Editing a helical minibinder against a Clostridium tetani phage tail protein

The starting design is a 73-residue minibinder that lays two helices against a phage tail protein from Clostridium tetani, or possibly one domain of that protein.

Target sequence: MVFSNIQGIGEIYKIHGCVTSPDSIVINEGTFQSEPVIKVYGSGDIKLKINDDEVTIKKVDGYVTIDSVLKDCYKDDALKNDDMIGEFPIFKVGENAMSFSENVSKIEVSVNEVWI

Starting design: LEEILIILKILIIKFRKILDKLQKLSKKVKNDKGAQKFLRKIKKIIKNTMESVQKLSKKYHKEYKKYKKLISQ

Predicted structure:
Amino acid sequence: MVFSNIQGIGEIYKIHGCVTSPDSIVINEGTFQSEPVIKVYGSGDIKLKINDDEVTIKKVDGYVTIDSVLKDCYKDDALKNDDMIGEFPIFKVGENAMSFSENVSKIEVSVNEVWI
Amino acid sequence: LEEILIILKILIIKFRKILDKLQKLSKKVKNDKGAQKFLRKIKKIIKNTMESVQKLSKKYHKEYKKYKKLISQ
Repeated sequence: MVFSNIQGIGEIYKIHGCVTSPDSIVINEGTFQSEPVIKVYGSGDIKLKINDDEVTIKKVDGYVTIDSVLKDCYKDDALKNDDMIGEFPIFKVGENAMSFSENVSKIEVSVNEVWI
Repeated sequence: LEEILIILKILIIKFRKILDKLQKLSKKVKNDKGAQKFLRKIKKIIKNTMESVQKLSKKYHKEYKKYKKLISQ
């Protein structure tokens, strides 16, 4: 595998909040929709938009992780599911438009490709 | 090769169903921190196992694609 399993989506890690709604494309190369793990760096009430779906996480302090496989929203050992508004994100097969609110400095994405 | 892909597909679907059931149980015991911690541990084991199956499934999907390309020449 190219060193680029992250590289296929690794350019997402370099998208910073110097723009209020930076647009990016996340590619799901699997055969079925995926349930990603997304670590969001920011503070306050952050918003993450994937395609037409928006997720809000309230009261973020530095970072939060959204694990769509486990259906857990957390920072360290503290669950933050009650601060989450919206559904856990998914990536459709192929191209997915992603953007985030101004108070997000970067995102780390694990696509978790599904091959069925 | 097709049979292997079918078996892996069935396994992945079964793991996803187990995770769905565990999440439903997790909601029922939301206020029990001990049960939450235990269920989260089980979910992580299943997630990690499913990830291993997905790596194998990806490998055989790519081998099948190579095979189809060869026989179409």

Every structure and binding change described here is computed, and none is measured.

Helix 2 supplies most of the interface. Its R40, K43, K44 and K47 gather around target residues D67, V69, L70 and D72, while Q54, S57, K58 and H61 follow the target's C-terminal tail around W115. From helix 1, K9 and I12 rest against target I116, and R16 forms a salt bridge with target E35. Each mutant is made from the best design so far, the parent sequence, and compared with it.

We begin with L22K, at a helix 1 leucine that has no steady contact with the target. The edit is predicted to improve binding, and it is carried forward. The new lysine forms a salt bridge with target D72 and a hydrogen bond to the backbone of target L70. The pose shifts as well: binder F15 meets target V69 and binder L19 meets target L70 and K71, while binder R40 lets go of D72 and binder K43 loses its backbone hydrogen bond. The gain probably reflects both the new polar anchor and the reseating of helix 1.

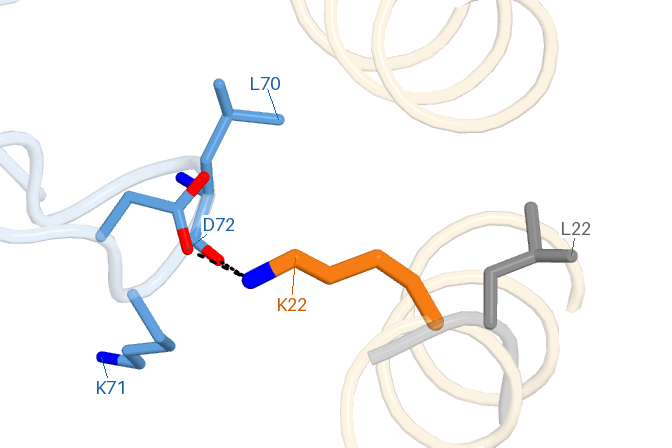
L22K near target L70, K71 and D72, with the old binder laid onto the new pose, the old side chain gray, the new one orange and target residues blue. Only one of the repeated predictions is pictured each time, with dashes for its possible hydrogen bonds; the text follows the consensus of the predictions, so the two can differ.

F15L changes the phenylalanine now resting on target V69. In the model this lowers affinity, so the phenylalanine stays. Leucine makes no steady contact, and binder L19 and Q23 lose touch with target K71. The smaller side chain apparently cannot span the gap to the valine.

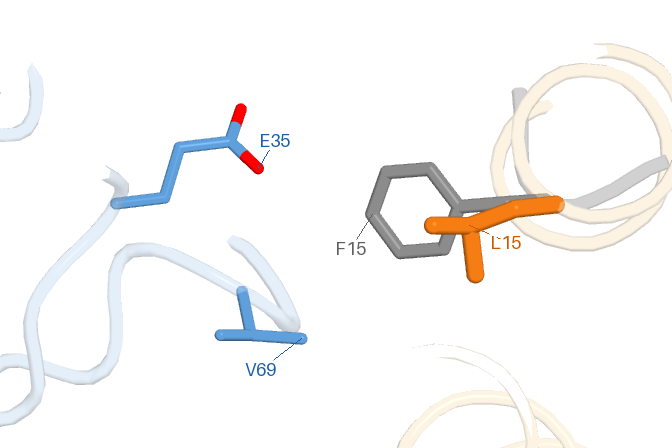
F15L with target E35 and V69.

The next mutant combines I46S, K47R, N48S and E51R on helix 2. In the parent sequence, I46 touches target L70, K47 pairs with target D67 and lies against Y13 and L70, N48 hydrogen bonds to the backbone of target S4, and E51 touches target I12. The mutant shows greatly reduced predicted binding and cannot be placed reliably on the target. Serine gives up hydrophobic surface at 46 and arginine reshapes the charged group at 47, but no single edit can be blamed.

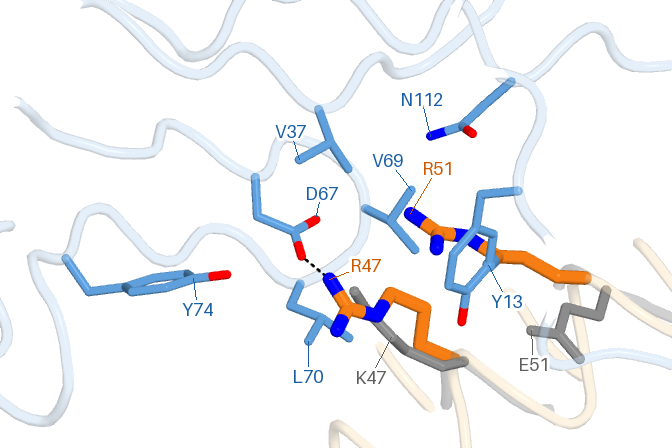
K47R and E51R with target residues including Y13, D67, V69 and L70.

L19F, K43Q, K44N and K55H come together. L19 sits against target L70 and K71, and K43 lies on target L70 while pairing with D72; K44 only grazes target Q7, and K55 has no steady partner. By the model's reckoning, this is a far weaker binder than the parent sequence. The pose moves, with F19 on target V69 and L70 and Q43 holding D72 by a neutral hydrogen bond. Helix 1 gains contacts with target F32 and I116, but binder F15, I46 and M50 come off the V69 and L70 patch. The lost charge and disturbed packing could both contribute.

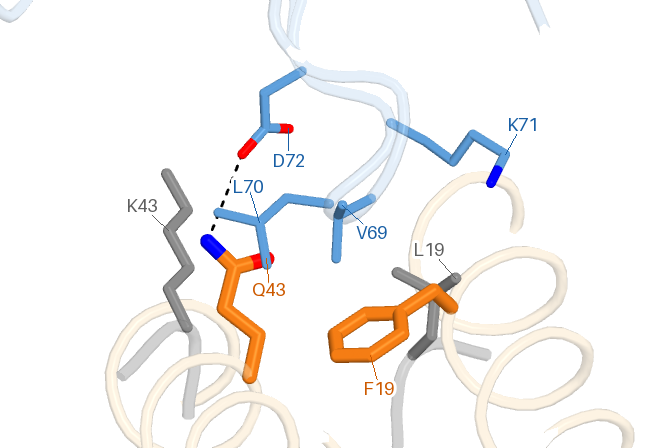
L19F and K43Q with target V69, L70, K71 and D72.

F15T, K43N, N48M and S57A alter residues that touch target V69, L70 and D72, S4, and W115, respectively. Predicted affinity sinks far below that of the parent sequence, and no dependable pose emerges. The ring at 15, the charge at 43 and the hydroxyl that bonds to the W115 backbone all disappear at once, so the cost cannot be apportioned.

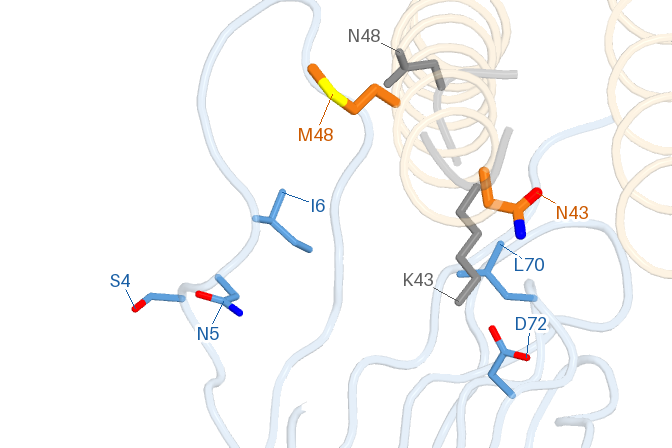
K43N and N48M with target residues including S4, L70 and D72.

Now take K17M, E51N, Q54M and K55I. E51 touches target I12 and Q54 touches target N112, while neither lysine has a steady contact. Carrying these edits, the binder forms a stronger predicted interaction, and this becomes the parent sequence. M54 stays against N112, the other new residues have no steady partners, and binder Q23 loosens from target K71. Methionine may fit beside the tail better than glutamine, but the contacts do not explain the gain or single out an edit.

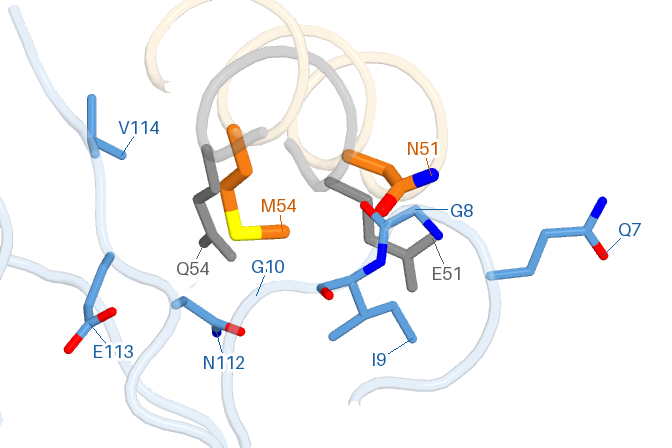
Q54M and E51N with target Q7 to G10 and N112 to V114.

I4L changes a residue near the start of helix 1 with no steady target contact. It has essentially no effect on predicted binding and is not kept. Leucine is equally uninvolved, as one might expect of a conservative swap away from the interface.

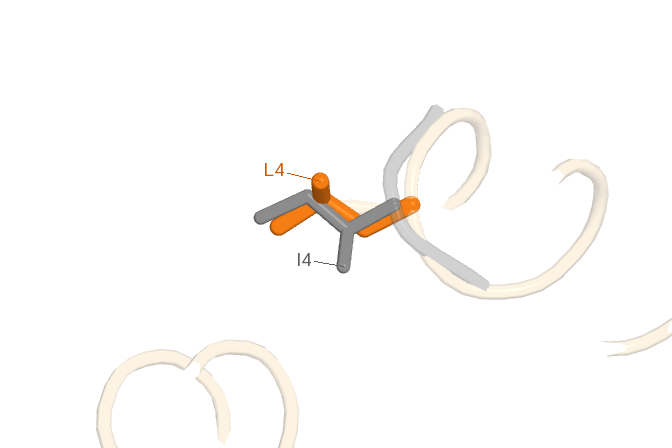
I4L, with no target residue close enough to draw.

I12A, Q23R, K47Q and K58S span both helices. Binder I12 rests on target I116, Q23 brushes target L70 and K71, K47 pairs with target D67 while lying across V69 and L70, and K58 lies on target W115. Together the edits sharply lower computed affinity, leaving the placement uncertain. Neutralizing 47 is a plausible cause, though the shorter side chains at 12 and 58 also offer the tail less surface.

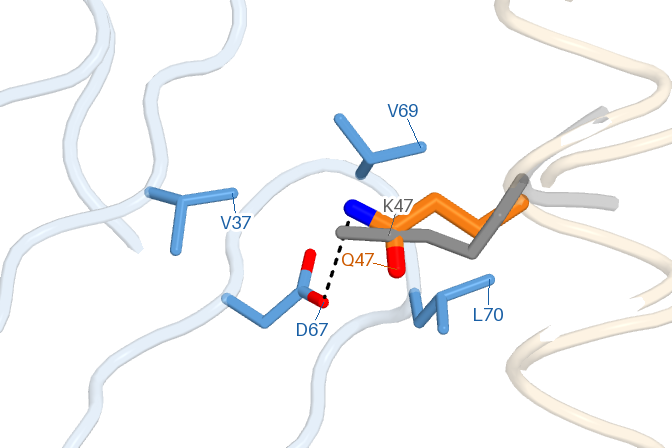
K47Q with target V37, D67, V69 and L70.

With K43L, M50I, S57Y and K58R, the residues replaced are the lysine at target L70 and D72, a methionine on target V69, and the serine and lysine against target W115. This mutant shows much poorer predicted binding and no trustworthy pose. Leucine cannot form a salt bridge, and tyrosine may crowd the tail where serine fitted, though neither is tested separately.

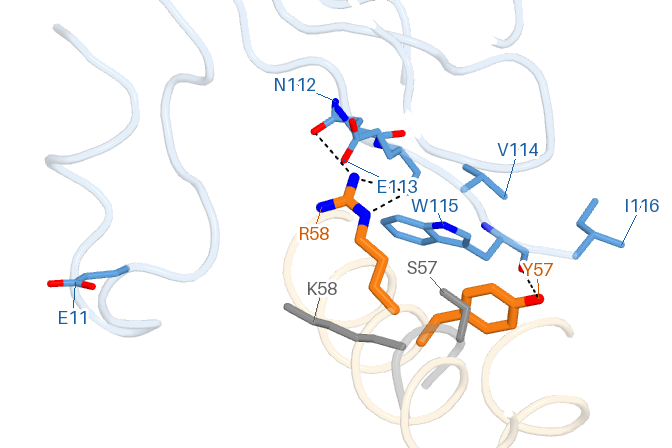
K58R and S57Y with target E11 and N112 to I116.

K43S changes only the lysine that lies on target L70 and pairs with D72. The model makes this a far weaker binder than the parent sequence and finds no convincing placement. Here the loss belongs to one position. Lysine offers a hydrocarbon stem to the leucine and a positive tip to the aspartate, and serine presumably supplies neither.

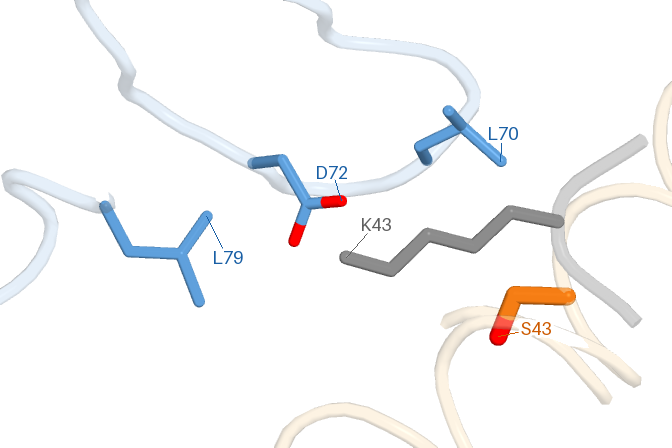
K43S with target L70, D72 and L79.

T49I replaces a helix 2 threonine that has no steady target partner. Predicted affinity stays about level, and the parent sequence is retained. Isoleucine finds no partner either, so its extra hydrophobic surface seems to go unused.

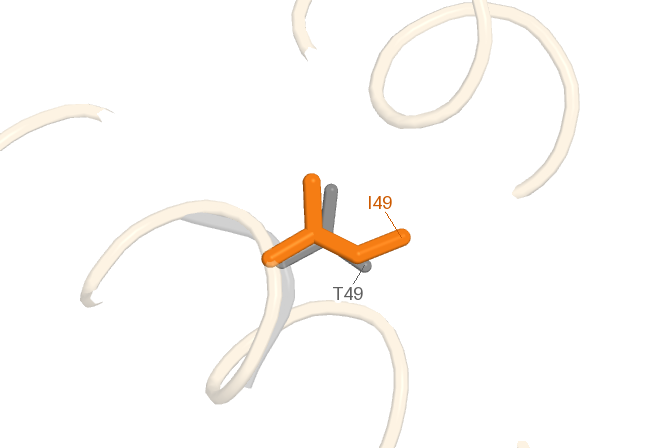
T49I, with no target residue near enough to show.

The next set is F15M, I46L, K47A and M54F. The first three old residues cover target V69 and L70, with K47 also pairing with D67, and M54 touches target N112. The modelled interaction is far weaker, with no reliable pose. Alanine removes both the reach and the charge of K47, although the three hydrophobic swaps could also spoil the fit.

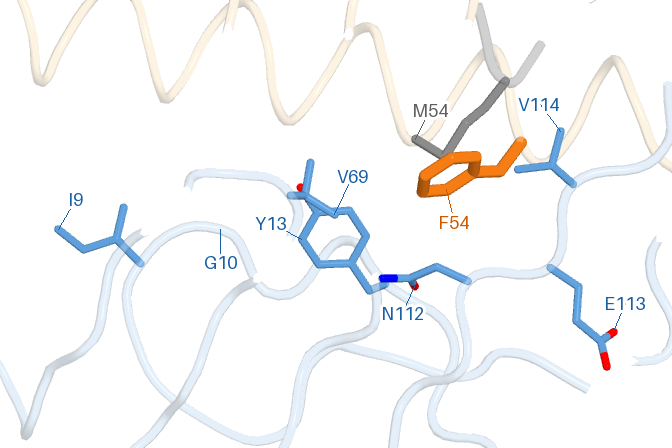
M54F with target residues including Y13, V69, N112 and V114.

R16I, K43I, M54I and K58M replace the partners of target E35, L70 and D72, N112, and W115, respectively. They are predicted to weaken binding severely, and the binder's position becomes uncertain. Three positive charges go, including the one at 43, which suggests that hydrophobic bulk is a poor substitute here, though the edits are confounded.

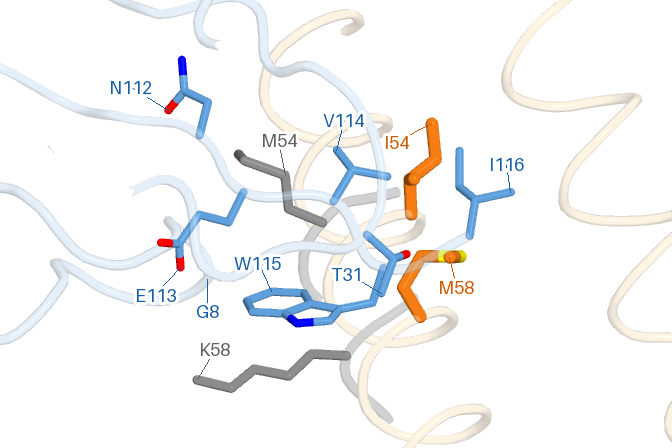
M54I and K58M near target N112 to I116, with the mutant laid onto the earlier design's pose.

In I7K, I18L, T49E and M54Q, only the methionine has a steady target contact, with N112. The combination greatly lowers predicted affinity. Q54 still touches N112, the others remain uninvolved, and binder R16 loses its salt bridge to target E35. These small contact changes hardly explain so large a drop. The new charges at 7 and 49 might disturb the binder's own helices, or methionine may matter at 54.

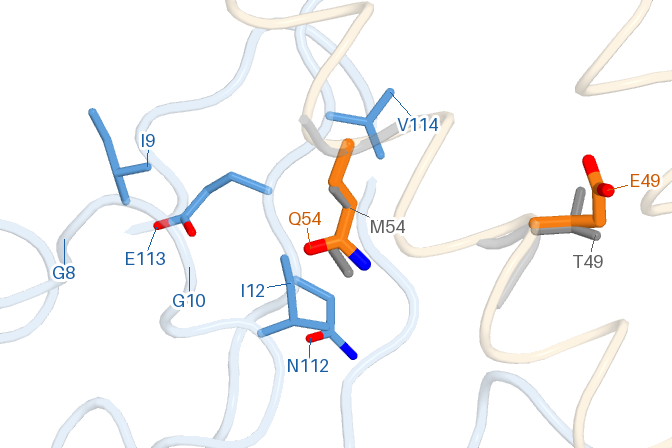
M54Q and T49E with target residues including I9, I12, N112 and V114.

K47E reverses the charge of the lysine that crosses target V69 and L70 to pair with D67. The mutant shows greatly reduced binding in the model, which cannot settle on a pose. Glutamate would face a like charge, so repulsion probably adds to the lost salt bridge. Charge may not be everything, since the mutant containing arginine here also fared poorly, albeit with other edits.

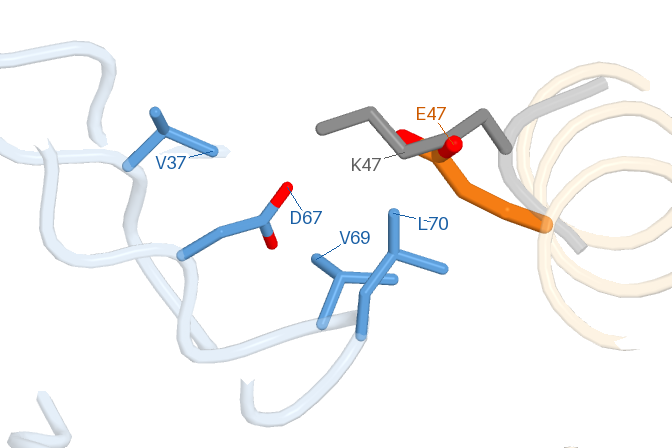
K47E with target V37, D67, V69 and L70.

K9I, R16K, V53I and L56V follow. R16 pairs with target E35 and V53 touches target V114, while K9 and L56 have no steady contact in the parent sequence. By the model's reckoning this is a stronger binder, and all four edits are carried forward. I53 stays on V114, and the others have no steady partners, so the E35 salt bridge appears dispensable. Isoleucine's extra carbon may fill the space against V114 better, but that edit is not isolated.

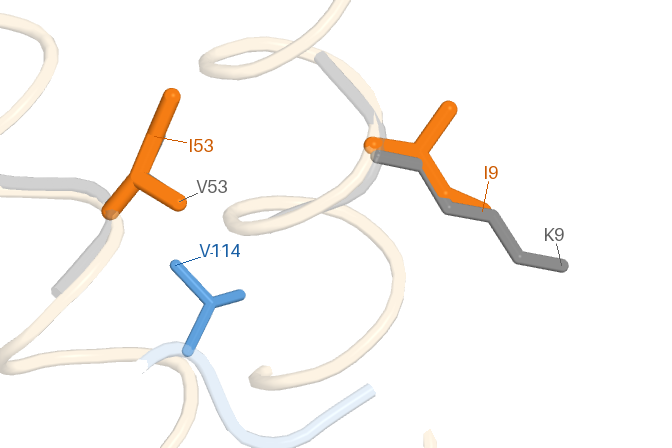
V53I and K9I with target V114.

K43S is now tried in this parent sequence, where the lysine still touches target L70 and pairs with D72. Predicted affinity again falls a long way, and no secure pose is found. The gains elsewhere evidently do not compensate for losing this side chain.

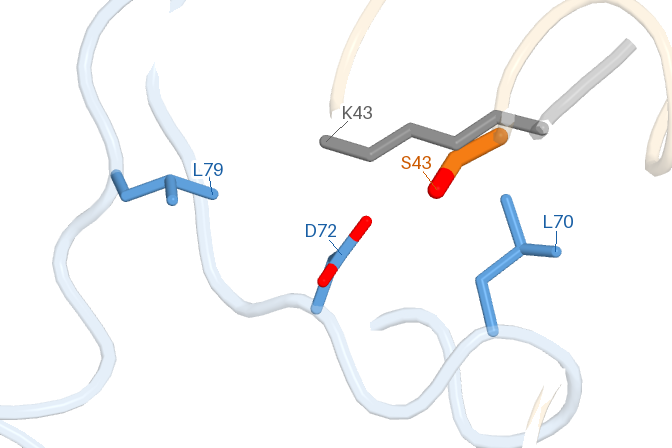
K43S in the updated parent sequence, with target L70, D72 and L79.

K22S, I45M, K47Y and M54Q replace the lysine holding target D72 and the L70 backbone, an isoleucine without steady contact, the lysine at target D67, and the methionine on target N112. The predicted interaction is far weaker than that of the parent sequence, with no credible placement. Losing salt bridges to both aspartates is a likely reason, though the other edits may contribute.

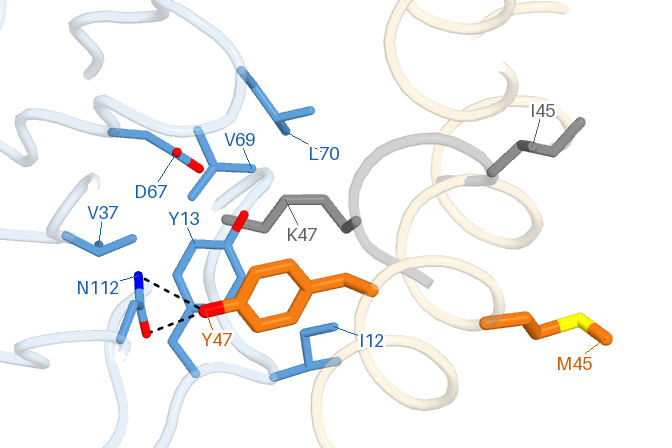
K47Y and I45M with target residues including Y13, D67, V69 and L70.

The best design overall carries L22K, then K17M, E51N, Q54M and K55I, then K9I, R16K, V53I and L56V. It is predicted to bind far better than the starting design, and its interface is modelled with confidence.

Final design: LEEILIILIILIIKFKMILDKKQKLSKKVKNDKGAQKFLRKIKKIIKNTMNSIMIVSKKYHKEYKKYKKLISQ

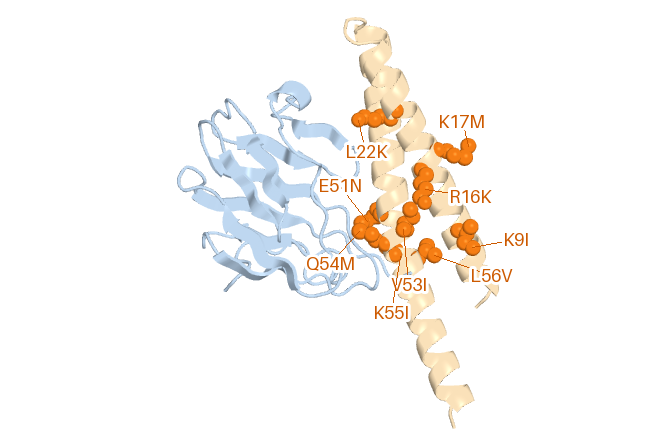
The final complex, with the target pale blue, the binder pale orange and side chains that differ from the start as orange spheres.

For this target, the predictions favor a binder that covers the hydrophobic V69 and L70 loop and meets the flanking aspartates with lysines. Binder K22 and K43 pair with target D72, and K47 with target D67, while binder F15, L19, I46 and M50 and the stems of K43 and K47 enclose the loop. Single edits support lysine at 22, 43 and 47, and phenylalanine over leucine at 15.

Along the target's tail, the favored design places hydrophobic I53 on V114 and M54 on N112, with the small S57 hydrogen bonding to the W115 backbone and K58 and H61 lying against that tryptophan. These preferences are less certain, because none was tested alone. The predictions argue against shortening or neutralizing K43, putting an acid at 47, or trimming the ring at 15, and they show no benefit from conservative or more hydrophobic swaps at the noncontacting positions 4 and 49.